The target was a PIN domain-containing protein from Chloroflexota, and the sequence used may represent just one domain of it. Its binding site was a mostly helical surface, with aromatic and aliphatic side chains interspersed with a few acidic ones.

Target sequence: MILLDSNIFIIDRFFKRDVHYSVNRQLVEKLPTLDAGISIYGLLEICGLASFNLSEVELARWFYHFDQLYNVQVVFPKNLERPAEQYFDSILDEMYRLFVKKMTFVDAVILSIAEEYEMSHFITWNKKHFEGRTSIVVATPDDFLALSPT

The starting design was a 92-residue helical minibinder: SDYKPTKKQKKAIRPFIKYLEEQLKNIDNAGDILVILEYLIFPFGPFDEELKDDLKDILQDAIDDMQKGEKVKDIAEEVIEDLQEVFDKFLS

All structures and binding effects below are model predictions, and experiments might show otherwise. A script chose the substitutions, and each variant was built on the running best and compared with it.

## Variant 1: V35Y

V35Y, in the binder's second helix, was predicted to be damaging. The valine had nestled against target residues Y41, E45 and V106, whereas the tyrosine variant could not be placed on the target reliably. A compact side chain probably suited this space better than a long aromatic one.

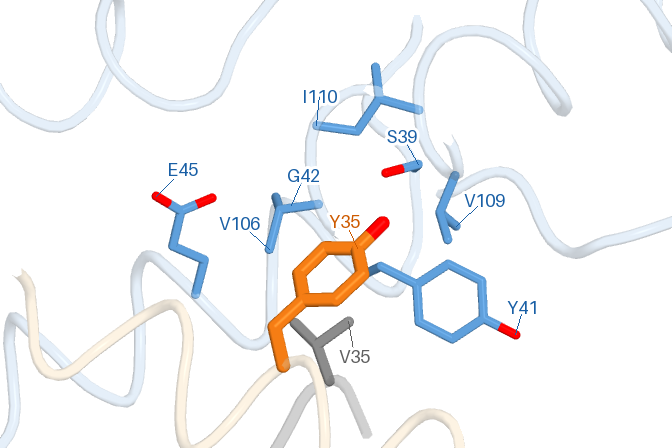
V35Y is shown near target Y41, E45 and V106, with the old side chain in gray, the new one in orange and target residues in blue. Each close-up shows one of several predicted models, with close polar atoms joined by dashes; the discussion ignores those that don't recur across predictions.

## Variant 2: A12W

A12W, in the first helix, was predicted to be tolerated, with essentially no change in binding. Alanine and tryptophan both touched target L92. The large ring apparently had room but found no further partner, and the running best was unchanged.

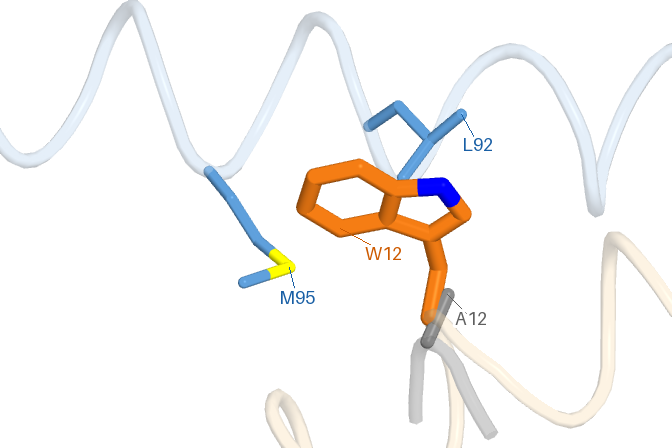
A12W is shown with target L92 and M95.

## Variant 3: I36Y/F42Y

The I36Y/F42Y variant was predicted to bind far more weakly. In the binder's second helix, I36 had rested against target F105, and F42 against target F76, P77 and N79. The variant had no dependable bound arrangement. Extra bulk or a poorly accommodated hydroxyl could have been responsible, but the two substitutions were not tested separately.

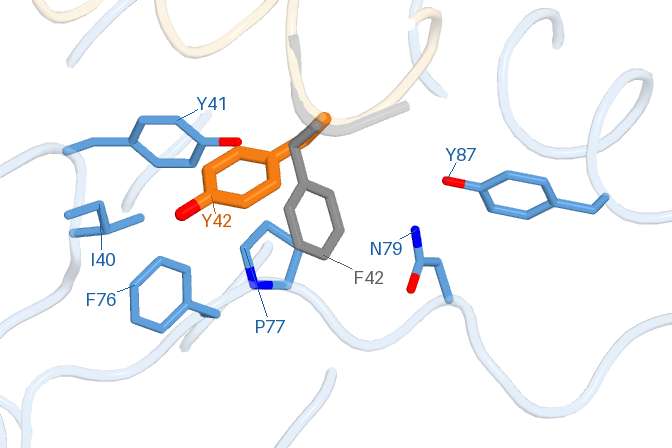
F42Y is overlaid on the earlier design's pose, near target F76, P77 and N79.

## Variant 4: P5D/F44Y

For P5D/F44Y, the prediction was a severely damaging effect. Binder P5, in the N-terminal loop, and F44, in the second helix, had both contacted target F88, with F44 also reaching target M95. The model could not settle on a complex for the variant. Both substitutions brought polar groups to a hydrophobic patch, where shedding water is costly, so either could have done the harm.

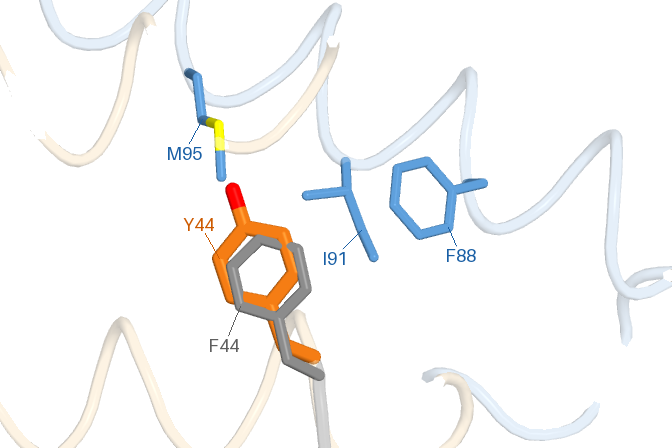
F44Y is overlaid on the earlier design's pose, with target F88, I91 and M95.

## Variant 5: I36V/Y39H

I36V/Y39H was predicted to weaken binding greatly. Binder Y39 had sat among target Y41, L98, F105 and V109, while I36, a helical turn away, also touched F105. No trustworthy placement emerged for the variant. Valine is shorter than isoleucine, and histidine is smaller and more polar than tyrosine, so together they may have left this nonpolar region underfilled.

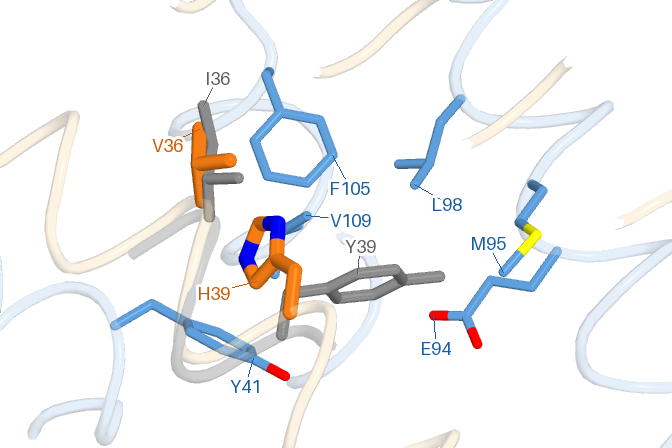
I36V/Y39H is overlaid on the earlier design's pose, among target Y41, L98, F105 and V109.

## Variant 6: L20K/Q67A

Much weaker binding was predicted for L20K/Q67A. Binder L20, in the first helix, had leaned on target F105, whereas Q67, in the third, had only grazed target E56 and L59. The variant's position on the target was uncertain. Replacing a hydrophobic contact with a charged side chain was a plausible cause, although a contribution from Q67A could not be excluded.

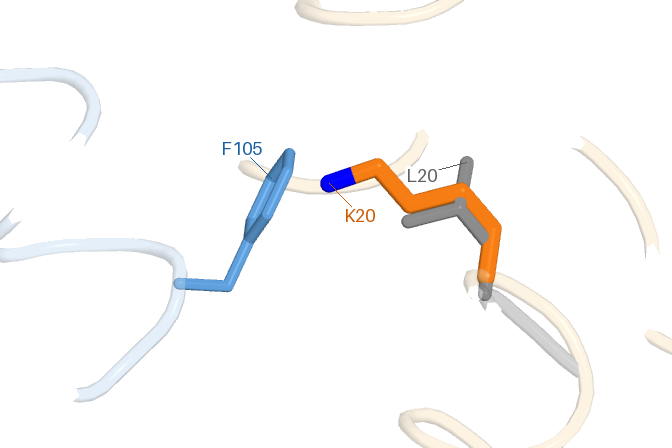
L20K is overlaid on the earlier design's pose, beside target F105.

## Variant 7: F42I/L59M

The F42I/L59M variant was predicted to bind far more tightly, and it became the running best. At binder position 42, isoleucine kept the contact with target P77 and traded F76 and N79 for Y41. In the binder's third helix, L59 had lacked a consistent partner, but methionine reached target L44.

Elsewhere, binder A30 met target G48, Y39 met target M95 and M66 met target S51, while binder N29 left target L49. These scattered changes suggested that the binder had settled differently. A smaller side chain at 42 and a longer, flexible one at 59 could each have helped.

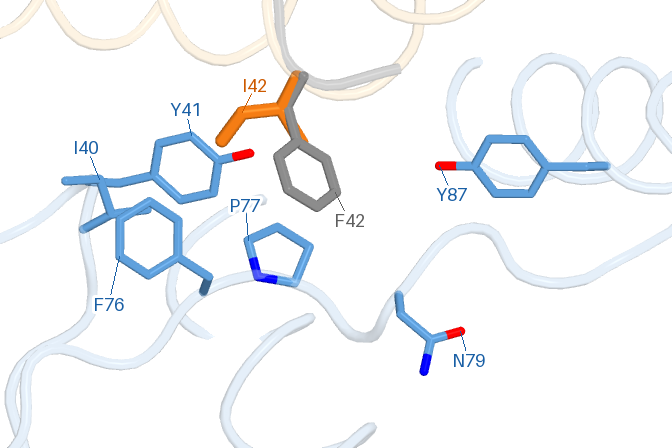
F42I is shown with target Y41, F76, P77 and N79.

## Variant 8: P43A/F47L

P43A/F47L, in the second helix, was predicted to be advantageous, and both substitutions were carried forward. Binder A43 retained the proline's contact with target I91 and added a backbone hydrogen bond to target Y87. Binder L47 stayed against target Y87 and F88 but gave up the phenylalanine's contacts with A84 and I91.

Hydrogen bonds also appeared from binder Y39 to target E94 and from binder Q9 to the backbone of target E85, and binder E38 reached target I40. Removing the proline ring and trimming the aromatic side chain may have let the helix seat more closely, though neither substitution could be credited alone.

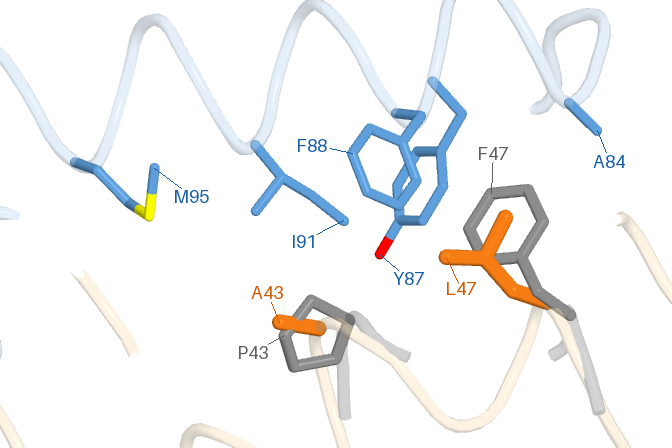
P43A/F47L is shown with target A84, Y87, F88 and I91.

## Variant 9: Y19F

Y19F, in the first helix, was predicted to be tolerated without any clear gain, and it was not kept. The binder's tyrosine had touched target F99 and F105, and phenylalanine retained only F99. Neither the hydroxyl nor this position's contact with F105 seemed essential.

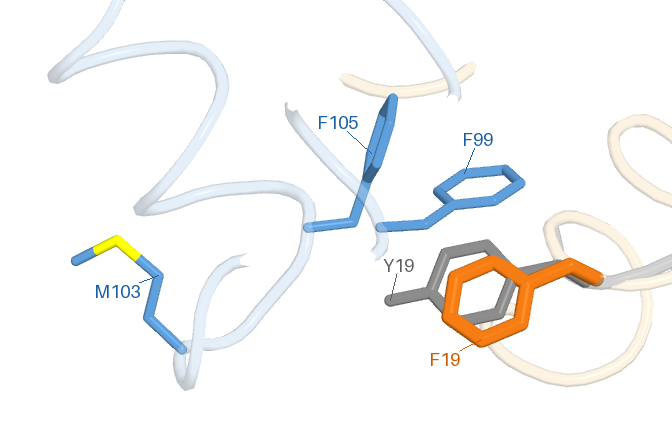
Y19F is shown with target F99, M103 and F105.

## Variant 10: A43D/P46F

The predicted effect of A43D/P46F, both in the second helix, was strongly damaging. Binder D43 kept the backbone hydrogen bond to target Y87 and formed another to target N79, but it lost the contact with I91 and placed a negative charge near target E94. Binder F46 touched target Y87, as the proline had.

Farther away, binder F16 gained target L98, but Q9 lost its hydrogen bonds to target E85 and D89, and Y3 separated from E85. Charge repulsion and lost hydrophobic contact may have outweighed the new hydrogen bond, although the bulk of F46 could also have contributed.

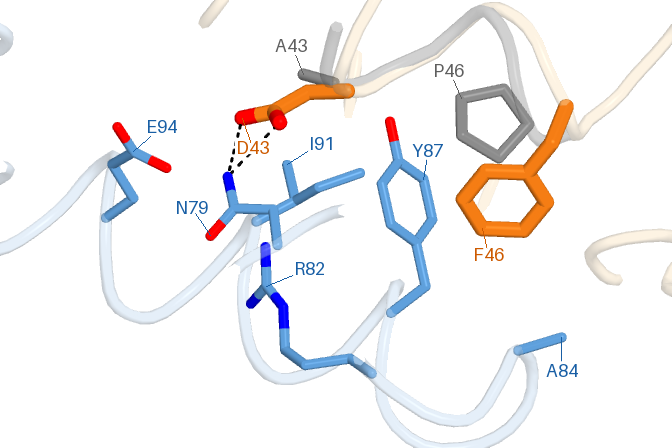
A43D/P46F is shown with target N79, Y87, I91 and E94.

## Variant 11: L20A/G69S

L20A/G69S was predicted to bind more weakly. Alanine at binder position 20 no longer held contact with target F105, while loop position 69 merely brushed target F52 as either glycine or serine. Binder F44 also lost target F88, and Q9 lost its bond to the target E85 backbone. Together with the L20K variant, this suggested a need for a sizeable hydrophobic residue at 20, though neither variant isolated that position.

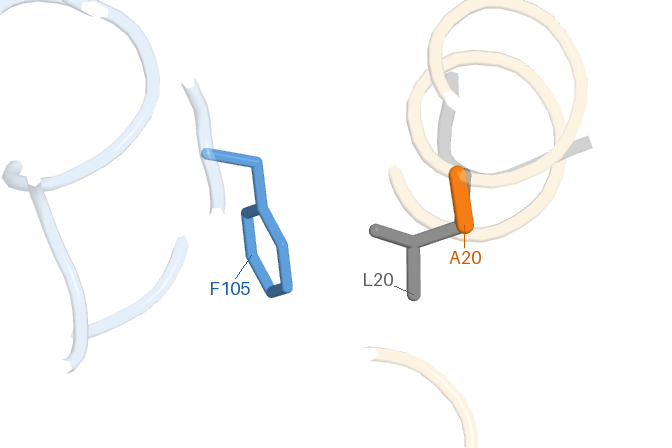
L20A is shown beside target F105.

## Variant 12: Y39L

On its own, Y39L was predicted to be highly damaging. The binder's tyrosine had contacted target Y41, E94, L98, F105 and V109 and hydrogen-bonded to E94. Leucine retained only Y41 and F105, and the bond from binder Q9 to the target E85 backbone also disappeared. Hydrophobicity alone was evidently insufficient, probably because leucine lacked both the reach of the ring and its hydroxyl.

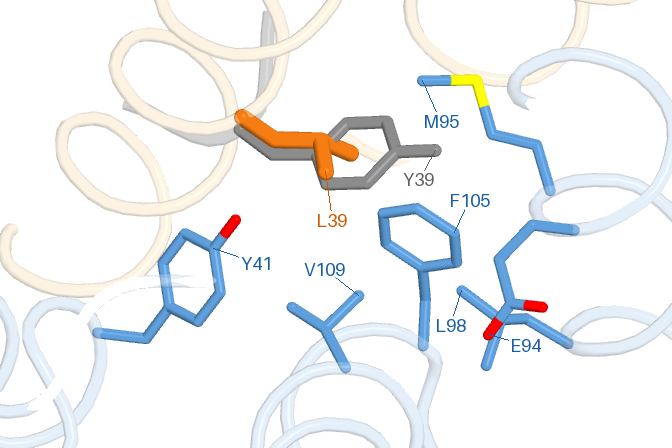
Y39L is shown among target Y41, E94, L98, F105 and V109.

## Variant 13: A30P

Tighter binding was predicted for A30P, which became the running best. Alanine and proline both lay against target G48 and F52, so the contacts did not explain the gain. Position 30 begins the binder's second helix, where proline is often well accommodated, and its rigidity may have steadied that end.

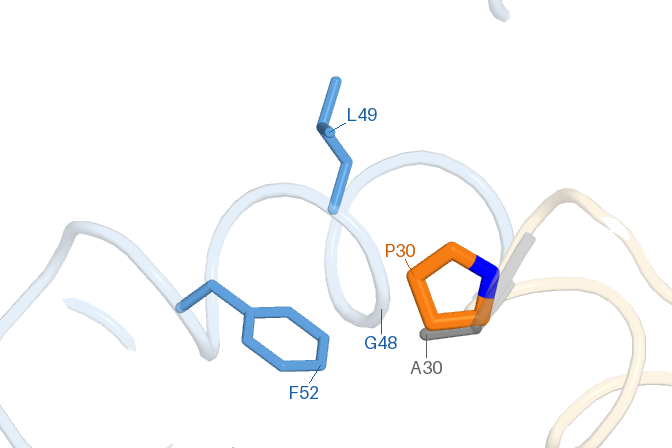
A30P is shown with target G48, L49 and F52.

## Variant 14: Y39W/Q67M

The Y39W/Q67M variant was predicted to bind more weakly. Binder W39 preserved the tyrosine's nonpolar contacts but not its hydrogen bond to target E94. Binder M67 remained against target E56 and L59 but lost the glutamine's contact with S51 and its hydrogen bond to the L54 backbone.

In the first helix, binder F16 shifted from target Y96 and F99 toward F105, and Q9 gained target L92 while losing its bond to the E85 backbone. Each substitution removed a hydrogen bond, so either might have contributed.

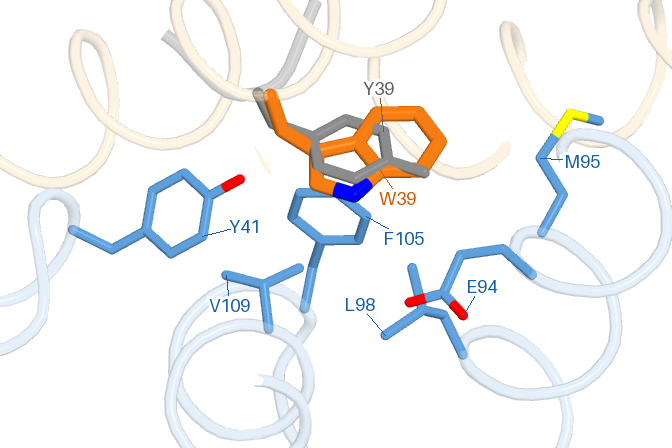
Y39W is shown among target Y41, E94, M95, L98, F105 and V109.

## Variant 15: Q23E

Q23E, in the first helix, was predicted to be tolerated, leaving binding about the same. Glutamate touched target F105 just as the similarly shaped glutamine had. Binder L20 gained target M95, while Q67 lost its bond to the target L54 backbone. The added charge brought no apparent benefit, and the running best retained Q23.

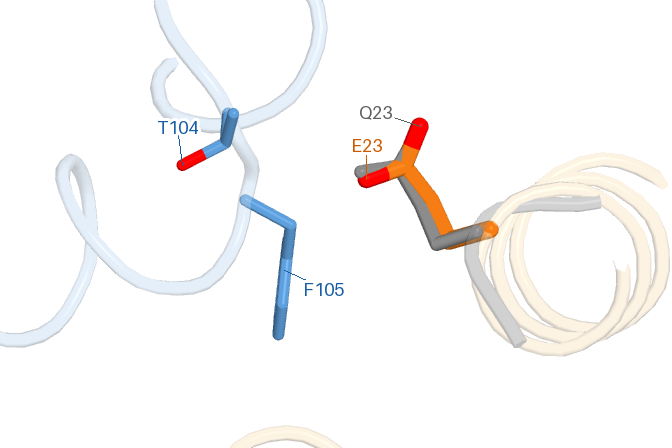
Q23E is shown with target T104 and F105.

## Variant 16: Q23E/Y39W

Q23E/Y39W was predicted to be damaging. Binder E23 added a hydrogen bond to the backbone of target F105, but W39 lacked the bond to target E94 and the contact with M95. Binder F16 again moved from target Y96 toward F105, I13 lost target L92, and Q9 lost its bond to the E85 backbone.

Because Q23E alone had been neutral, Y39W was the likely cause. Histidine, leucine and tryptophan had all appeared in poorer variants, suggesting that position 39 depended on both the shape and the hydroxyl of tyrosine.

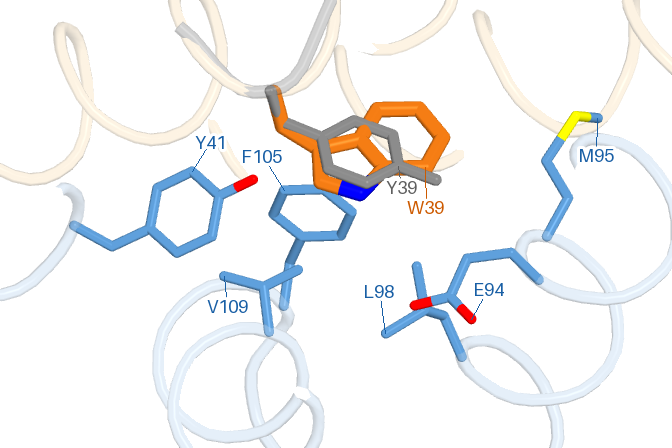
Y39W is shown with target Y41, E94, L98, F105 and V109.

## The resulting design

The best design overall came from variant 13 and carried A30P/F42I/P43A/F47L/L59M. It was predicted to bind far more tightly than the starting design, with a confidently modelled interface.

Final sequence: SDYKPTKKQKKAIRPFIKYLEEQLKNIDNPGDILVILEYLIIAFGPLDEELKDDLKDIMQDAIDDMQKGEKVKDIAEEVIEDLQEVFDKFLS

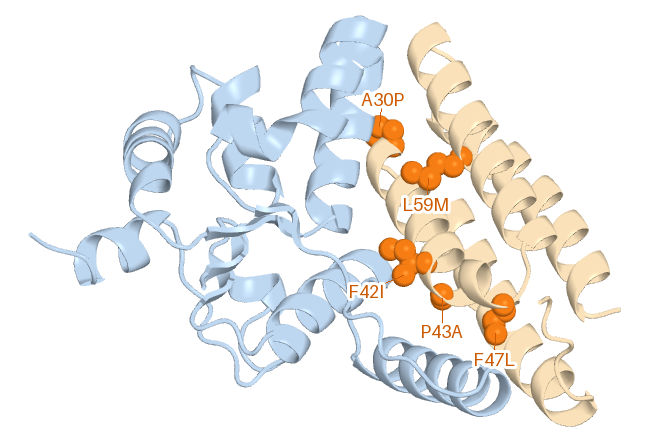
The whole final complex is shown with the target in pale blue, the binder in pale orange and the side chains that differ from the start as orange spheres.

The predictions favored a broad hydrophobic interface centered on the binder's second helix. The clearest preference was for tyrosine at binder position 39, lying among target Y41, M95, L98, F105 and V109 and hydrogen-bonding to E94. Beside it, they favored a compact valine at 35 and, on the evidence of paired substitutions, aliphatic residues at 20 and 36 against target F105 and nonpolar residues at 5 and 44 against target F88.

Proline was favored at binder position 30, against target G48 and F52. Isoleucine at 42 with methionine at 59, and alanine at 43 with leucine at 47, were favored as pairs. Binder positions 12, 19 and 23 accepted the substitutions tried without predicted gain. The predictions argued against enlarging position 35 or replacing Y39 and, less directly, against bringing polar groups to target F88, shortening or charging binder L20, or placing an acidic side chain near target E94.